User: What surface does this 66-residue minibinder cover on its target, an XRE family transcriptional regulator from Fibrobacter?

Target sequence: MYYEPLLLHEAVRLLLISIRQKRRHTQHSLSLESGISRQFISQMECGMKLPSIVTLSQLSLALKTNMSTLVVELDRIYQHLFRQRQARQDDNTEDYSARNAADTRTPSLEYIRRARGLDKP

Starting binder: PNYSPERTRELEAKLRRWLRAPRRAIASGFSDEDIEATDEAIADFFGAFPTDDDALDLYFNYMARQ

A model of the two together, with the target as the first chain:
């Protein structure tokens, strides 16, 4: 499986923003809790930097979640972005469009997780 | 959720401000001023919704139309 770098940067950006907001962190408070500089958090949330495994560990601890949960959520956001881009490029795929129309709401992280069975404890 | 046309324009204006903020931050080499402006744009957008799921709903719908 090949991950496109631009979509991966966007997925990291959205993951961080979404879970930081859900945990009621500002960039400043997340920086204090994680030990990651505010500048680096901003760079990731602007799509300019990817976290190392160590950075993911620091983020998971500060965000009161697991590294495995973060990685699964990252992959779900990435797959959504990839499908969204493919749907725009493939204007002759009625079956694909019908499936997306039946799922009429813009997917949220919680909705995507539930639909894919990722909400098990 | 169903938003009035006026409310939709307000929310999309907040979204566009957020989407432009990374370009400014990158151009300034992530100055403190632009880092703060980006964080404020994010907070302004997400804070306009009852939940972050509602915010992401509008975000993905907007991006699908671009």
């Amino acid at each position: 499986m090949y991950y496109e770098p631009l979509l991966l940067h966007e997925a990291v950006r959205l993951l961080l923003i979404s879970i930081r907001q859900k945990r009621r962190h500002t960039q400043h408070s997340l920086s204090l809790e994680s030990g990651i500089s505010r500048q680096f958090i901003s760079q990731m949330e602007c799509g300019m930097k990817l976290p190392s495994i160590v950075t993911l560990s620091q983020l998971s601890l500060a965000l009161k979640t697991n590294m495995s949960t973060l990685v699964v959520e990252l992959d779900r956001i990435y797959q959504h972005l990839f499908r969204q881009r493919q749907a725009r490029q493939d204007d002759n795929t009625e079956d694909y469009s019908a499936r997306n129309a039946a799922d009429t709401r813009t997917p949220s992280l919680e909705y995507i997780r539930r639909a894919r069975g990722l909400d098990k404890p | 959720p169903n938003y009035s046309p006026e409310r939709t324009r307000e929310l999309e204006a907040k979204l566009r401000r957020w989407l432009r903020a990374p370009r400014r931050a990158i151009a300034s080499g992530f100055s403190d001023e632009d880092i703060e402006a980006t964080d404020e744009a994010i907070a302004d957008f997400f804070g306009a919704f009852p939940t972050d799921d509602d915010a992401l709903d509008l975000y993905f719908n907007y991006m699908a139309r671009q």

Reply: It covers a mostly helical surface, where the target's nonpolar Leu14, Ile17, Cys46 and Met48 lie among glutamines and the positively charged Arg13, Arg20 and Arg38. All structures and binding effects discussed here are computed predictions, not measurements.

User: In binder helix 1, Pro22 rests against target Cys46. So if I introduce glutamate in place of Pro22, does binding go down?

Reply: No, predicted binding goes up sharply, and this variant becomes the incumbent, the design that further edits build on. Glu22 keeps the Cys46 contact and forms a salt bridge with target Arg13, a charge pairing that probably explains the gain. The pose also shifts, and binder Asp39 trades its salt bridge with target Arg38 for a hydrogen bond to the backbone of Gln27.

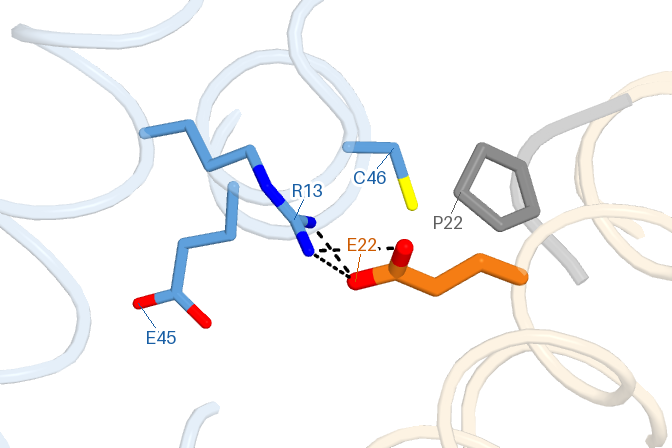
Glutamate in place of Pro22 near Arg13, Glu45 and Cys46, with the old side chain gray, the new one orange and target residues blue. The close-ups each come from a single predicted structure, whose polar contacts are dashed; the text goes by what most predictions agree on, which may be fewer bonds.

User: Phe46 in helix 2 touches target Ile17 and Gln21, while Phe60 in helix 3 touches Leu14, His80 and Leu81. Tell me whether tyrosine in place of Phe46, with isoleucine in place of Phe60, gains or loses affinity.

Reply: It gains predicted affinity, and both edits carry forward. Tyr46 keeps the ring's contacts and adds a hydrogen bond to target Ser18, while Ile60 exchanges target Leu14 for Gln84. The pose shifts, bringing helix 1 against target Arg116. The new hydroxyl plausibly helps, but the two edits' effects cannot be separated.

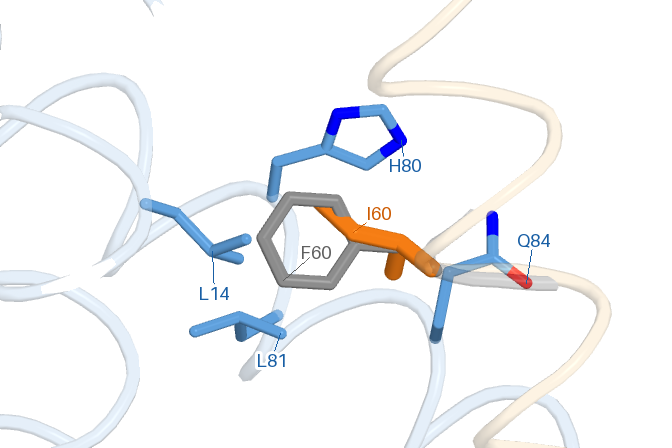
Isoleucine in place of Phe60 near target Leu14, His80, Leu81 and Gln84, with the old binder overlaid on the new pose.

User: Asp52 in helix 3 hydrogen-bonds to the backbone of target Lys22, and Ile60 touches target His80, Leu81 and Gln84. Evaluate proline in place of Asp52 with phenylalanine in place of Ile60: better binder, worse binder, or equivalent?

Reply: A better binder, by prediction, and the new incumbent. Pro52 nestles against target Ser18, Gln21 and Lys22. Phe60 regains target Leu14 and makes a backbone hydrogen bond with Gln84, though the Arg116 contacts disappear. Closer packing by either ring could account for the gain.

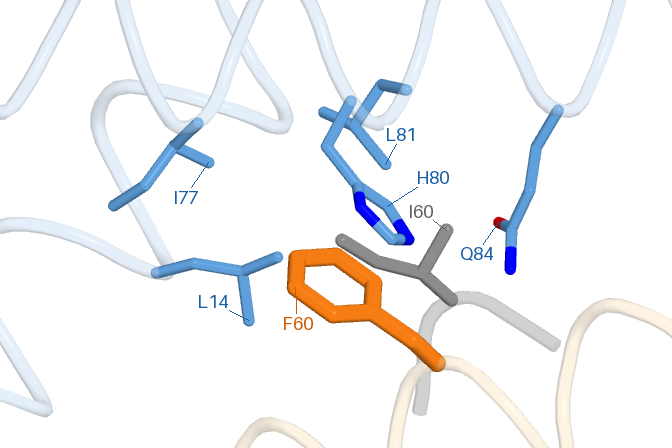
Phenylalanine in place of Ile60, near target Leu14, His80, Leu81 and Gln84.

User: In helix 2, Ile42 and Tyr46 both touch target Ile17 and Gln21, and the tyrosine bonds to Ser18. With methionine in place of Ile42 and phenylalanine in place of Tyr46, does binding go down?

Reply: Yes, predicted binding drops, so the incumbent stays. Met42 loses target Gln21, and Phe46 has no hydroxyl to offer Ser18. Either loss may be responsible.

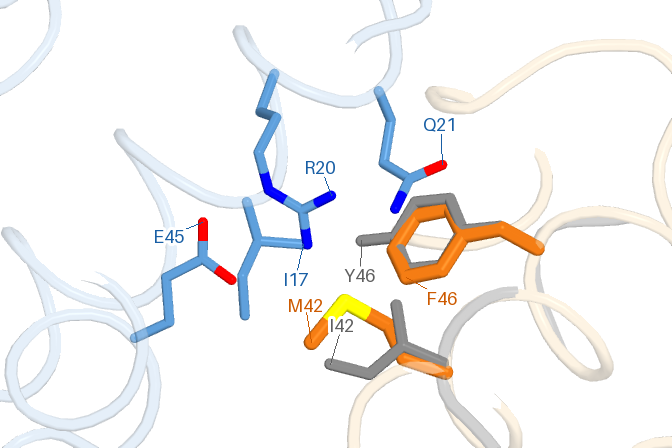
Methionine in place of Ile42 and phenylalanine in place of Tyr46, overlaid near target Ile17, Arg20 and Gln21.

User: The binder's loop residue Phe30 lies across target Gln39, Ser42, Gln43, Cys46 and Met48, and Leu56 in helix 3 meets Leu14 and Ile77. Does threonine in place of Phe30, with tryptophan in place of Leu56, gain or lose affinity?

Reply: It loses a great deal of predicted affinity. Thr30 hydrogen-bonds to target Gln39 but leaves the rest of that patch. Trp56 keeps the leucine's contacts and reaches target Ser18, which loses its bond to binder Tyr46. Lost coverage and crowding may both contribute.

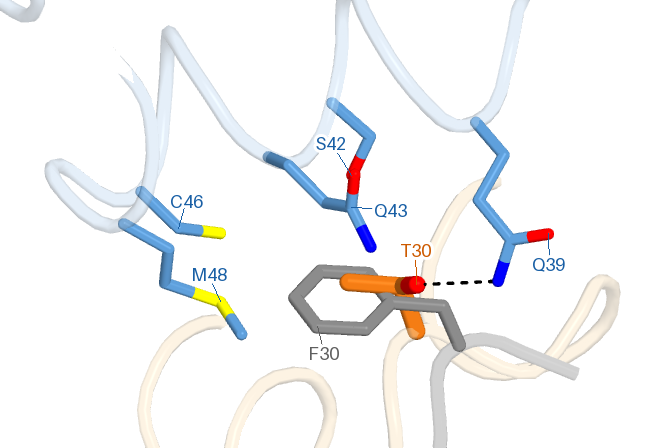
Threonine in place of Phe30, near target Gln39, Ser42, Gln43, Cys46 and Met48.

User: Evaluate lysine in place of Leu56 alone, at that contact with target Leu14 and Ile77: better, worse, or equivalent?

Reply: A worse binder in the model. Lys56 forms a salt bridge with target Glu73 but gives up both nonpolar contacts. The charge pair apparently does not repay the lost hydrophobic packing.

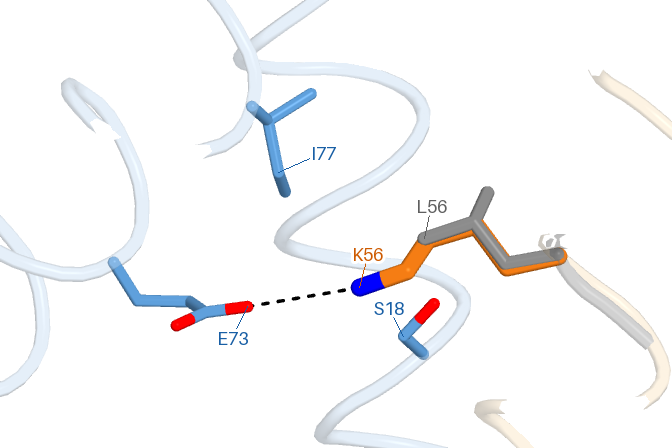
Lysine in place of Leu56, overlaid near target Ser18, Glu73 and Ile77.

User: Binder Glu22 pairs with target Arg13, and Ile42 sits against target Ile17 and Gln21. So if I introduce aspartate in place of Glu22 and tyrosine in place of Ile42, does binding go down?

Reply: Yes, predicted binding drops steeply. The binder cannot be placed reliably, so there are no new contacts to interpret. Aspartate may be too short to reach the arginine, or tyrosine too bulky for its site.

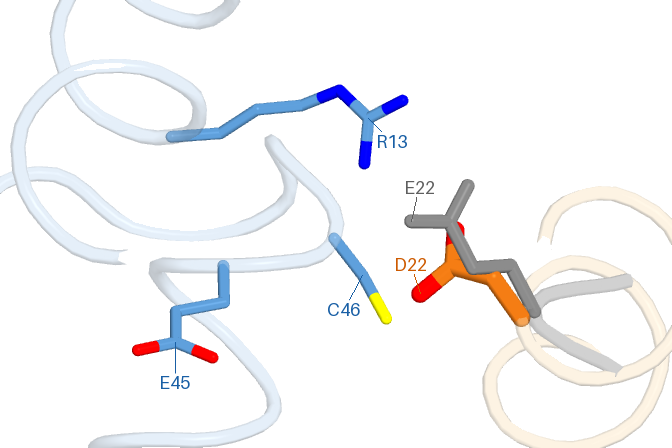
Aspartate in place of Glu22, laid onto the incumbent's pose near target Arg13, Glu45 and Cys46.

User: Met63 in helix 3 makes a backbone hydrogen bond with target Arg88. Tell me whether lysine in place of Met63 gains or loses affinity when paired with methionine in place of Ile42, beside target Ile17 and Gln21.

Reply: It loses computed affinity. Met42 again lets go of target Gln21, and Lys63 only grazes Arg88. A positive side chain may be unwelcome near arginine, but the methionine could equally explain the loss.

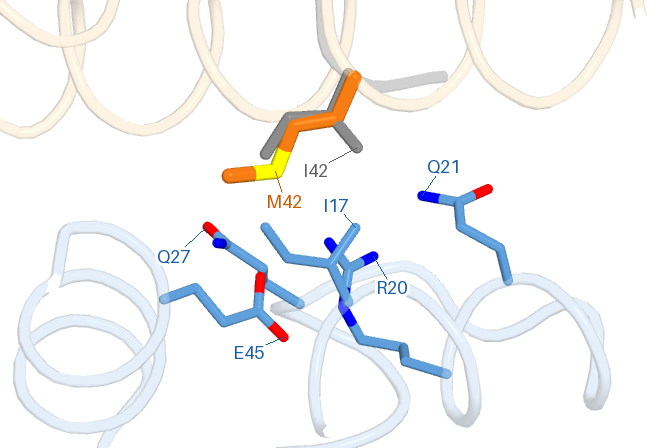
Methionine in place of Ile42, near target Ile17, Arg20 and Gln21.

User: Binder Glu22 bridges to target Arg13, and Tyr46 bonds to target Ser18. Evaluate arginine in place of Glu22 with glutamine in place of Tyr46.

Reply: A far worse binder by prediction, with no dependable bound arrangement. Arg22 would face a like charge in target Arg13, and Gln46 would remove the ring lying on Ile17 and Gln21. Both explanations are inferences.

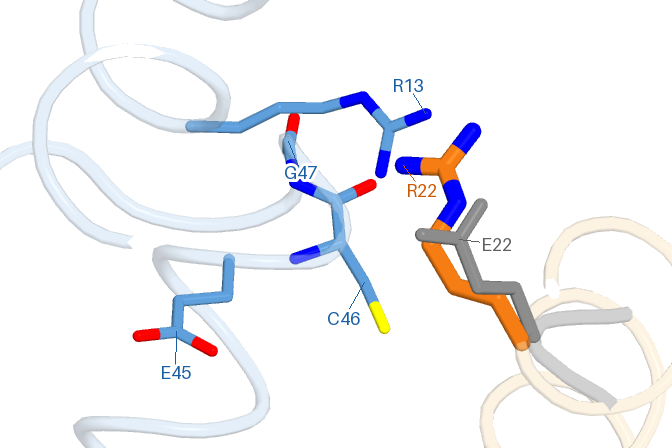
Arginine in place of Glu22, laid onto the incumbent's pose near target Arg13, Glu45 and Cys46.

User: Binder Phe30 covers the target patch running from Gln39 to Met48. If I introduce leucine in place of Phe30, does binding go down?

Reply: No, predicted binding holds about steady, and the incumbent keeps its place. Leu30 still touches target Ser42, Gln43 and Met48 and makes a backbone hydrogen bond with Gln39, while binder Ile26 picks up target Cys46. A sizeable nonpolar side chain seems sufficient here, even without a ring.

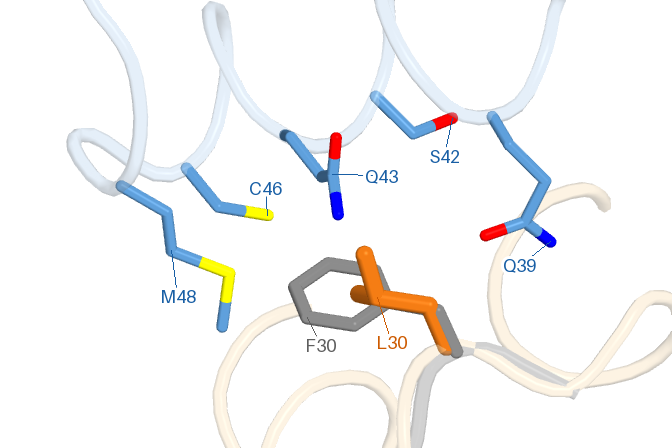
Leucine in place of Phe30, overlaid near target Gln39, Ser42, Gln43 and Met48.

User: Tell me whether arginine in place of Ile42, the helix 2 residue on target Ile17 and Gln21, gains or loses affinity.

Reply: It loses affinity in the model. Arg42 keeps target Ile17 and forms a salt bridge with Glu45, but it leaves Gln21 and comes close to the positive Arg20. Binder Asp39 also loses its bond to target Gln27. Repulsion and disturbed packing probably outweigh the new bridge.

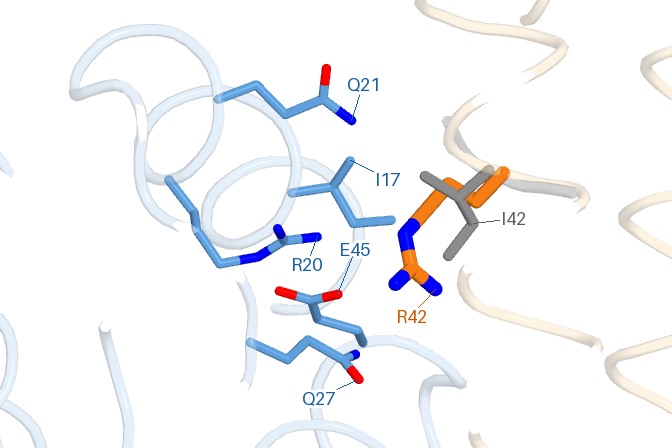
Arginine in place of Ile42, overlaid near target Ile17, Arg20, Gln21 and Glu45.

User: Asp39 in helix 2 pairs with target Arg20 and bonds to the Gln27 backbone, close to the negative Glu45. Binder Pro52 touches target Ser18, Gln21 and Lys22. Evaluate threonine in place of both Asp39 and Pro52.

Reply: A worse binder, as computed. Thr39 hydrogen-bonds to target Gln27 but has no charge for Arg20, and Thr52 loses Ser18. Helix 1 regains target Arg116, which apparently cannot make up for one or both losses.

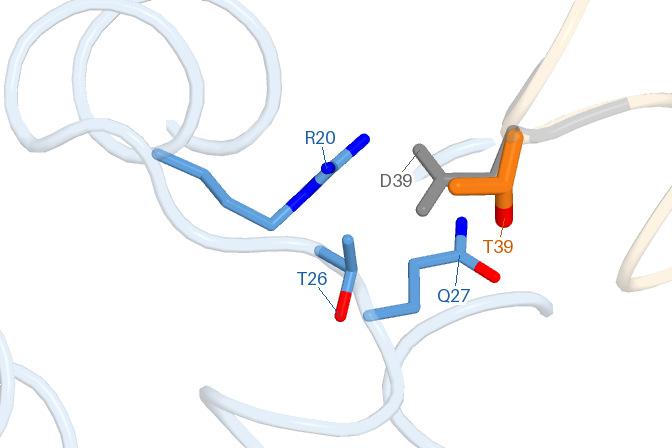
Threonine in place of Asp39, overlaid near target Arg20, Thr26 and Gln27.

User: Ile35 in helix 2 lies against target Arg38, Gln39 and Ser42. Tyr59 in helix 3 touches target Leu14 and hydrogen-bonds to Glu10 and Arg13. With glutamine in place of Ile35 and lysine in place of Tyr59, does binding go down?

Reply: Yes, predicted binding falls a long way, and no trustworthy pose emerges. Both edits replace packing surfaces with flexible polar chains, and the lysine might also repel target Arg13. Which matters more is unresolved.

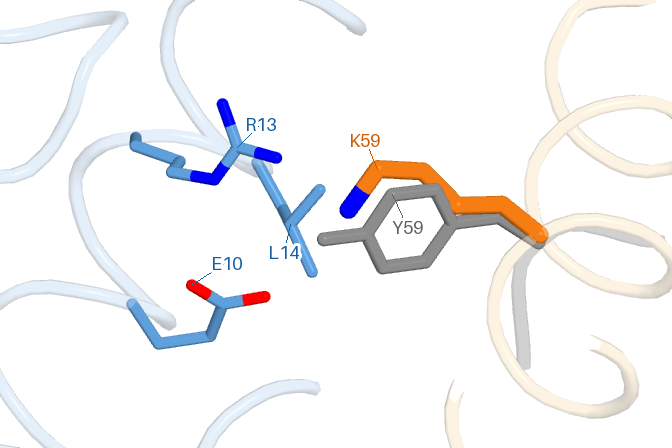
Lysine in place of Tyr59, laid onto the incumbent's pose near target Glu10, Arg13 and Leu14.

User: Ile26 in helix 1 touches target Met48, and Leu56 touches target Leu14 and Ile77. Does valine in place of Ile26, with glycine in place of Leu56, gain or lose affinity?

Reply: It loses predicted affinity. Val26 leaves target Met48 and only brushes Leu118, while Gly56 makes no lasting contact. Binder Tyr46 also loses its bond to target Ser18. The smaller residues probably leave gaps, and glycine may loosen helix 3.

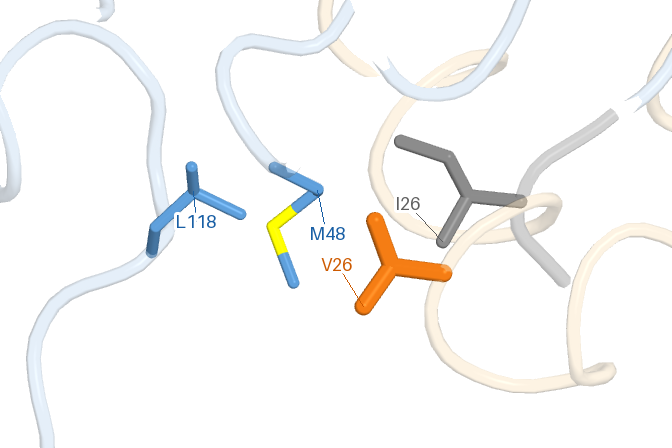
Valine in place of Ile26, near target Met48 and Leu118.

User: Binder Asp39 engages target Arg20 and Gln27, and Tyr46 engages target Ile17, Ser18 and Gln21. Evaluate tyrosine in place of Asp39 with tryptophan in place of Tyr46: better, worse, or equivalent?

Reply: Roughly equivalent in the prediction, so the incumbent stays. In a shifted pose, Tyr39 lies against target Arg20, Thr26 and Gln27, and Trp46 keeps the old ring's neighbors without the hydrogen bond. Broader aromatic packing, perhaps with relief from the repulsion by target Glu45, may offset the lost polar bonds.

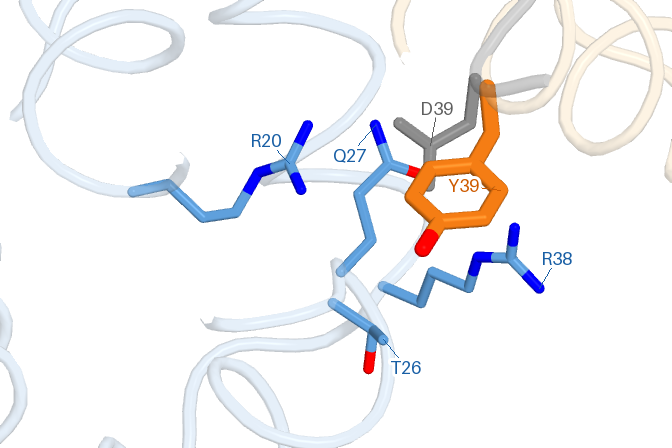
Tyrosine in place of Asp39, overlaid near target Arg20, Thr26 and Gln27.

User: Binder Phe60 sits on target Leu14, His80 and Leu81, and Asp39 pairs with target Arg20. If I introduce glutamine in place of Asp39 and serine in place of Phe60, does binding go down?

Reply: Yes, it is predicted to drop severely, leaving the binder's placement uncertain. Serine is presumably too small and polar to fill the phenylalanine's site, and glutamine cannot form a salt bridge, but neither edit can be singled out.

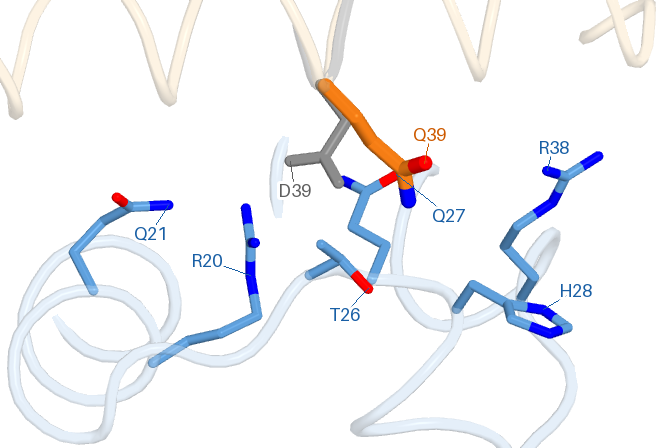
Glutamine in place of Asp39, laid onto the incumbent's pose near target Arg20, Gln27 and Arg38.

User: Binder Pro52 meets target Ser18, Gln21 and Lys22, and Phe60 meets target Leu14, His80, Leu81 and Gln84. Does phenylalanine in place of Pro52, with isoleucine in place of Phe60, gain or lose affinity?

Reply: It loses modelled affinity. Phe52 misses target Ser18, and Ile60 keeps the same neighbors but lacks the backbone hydrogen bond with Gln84. These modest contact changes do not clearly explain the loss.

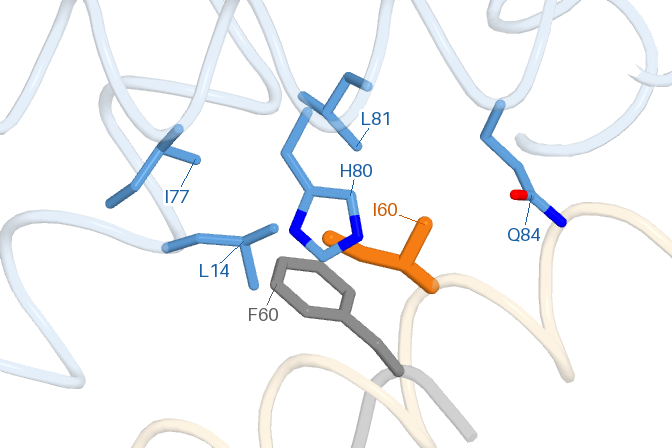
Isoleucine in place of Phe60, near target Leu14, His80, Leu81 and Gln84.

User: Asp54 in helix 3 has no consistent contact with the target. Evaluate glutamate in place of Asp54.

Reply: About equivalent by prediction, and the edit is not kept. Glu54 also stays clear of the target and carries the same charge, which likely explains why little changes.

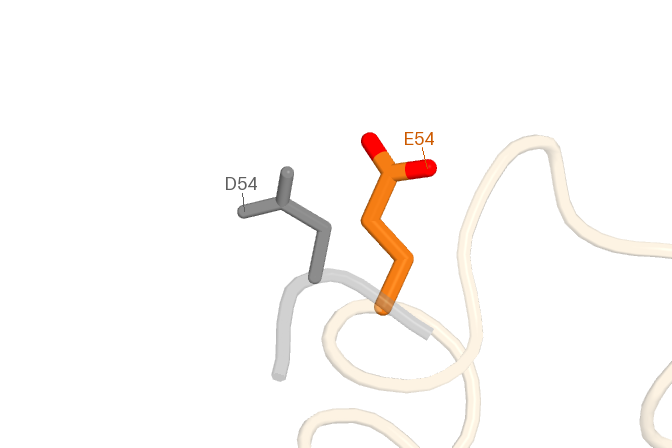
Glutamate in place of Asp54, with no target residue near enough to draw.

User: Which design comes out best overall?

Reply: The incumbent: PNYSPERTRELEAKLRRWLRAERRAIASGFSDEDIEATDEAIADFYGAFPTPDDALDLYFNYMARQ

It carries glutamate in place of Pro22, tyrosine in place of Phe46 and proline in place of Asp52, with Phe60 restored. It is predicted to bind far better than the starting design, and its interface is modelled with confidence.

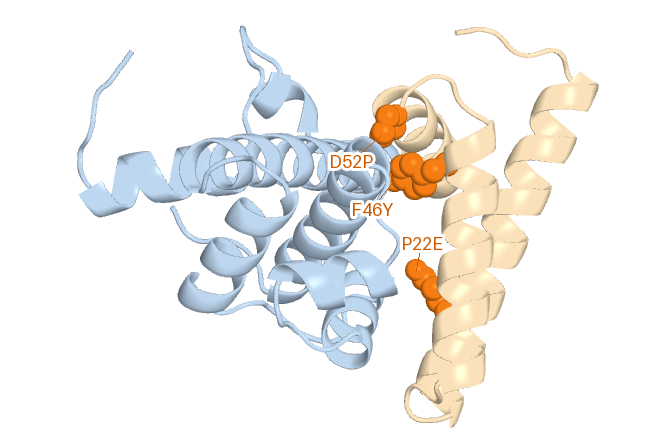
The final complex, with the target pale blue, the binder pale orange and side chains that differ from the start as orange spheres.

User: So what does this target want from a binder?

Reply: The predictions favor broad nonpolar packing with well-placed acidic groups. The clearest gain comes from glutamate at binder position 22, facing target Arg13. Single edits also support isoleucine at 42, against target Ile17 and Gln21, and leucine at 56, against Leu14 and Ile77. Position 30 accepts phenylalanine or leucine over the patch around target Met48.

Paired edits point less firmly to tyrosine at binder position 46 and proline at 52, both beside target Ser18, and to phenylalanine at 60, against His80 and Leu81. They also suggest keeping binder Ile26, Ile35 and Tyr59. Aspartate at 39 suits target Arg20, though tyrosine there does about as well alongside tryptophan at 46.

The predictions disfavor putting small or polar residues at the nonpolar anchors. They also disfavor trading the packing at binder positions 42 and 56 for a positive charge, even when it makes a new salt bridge.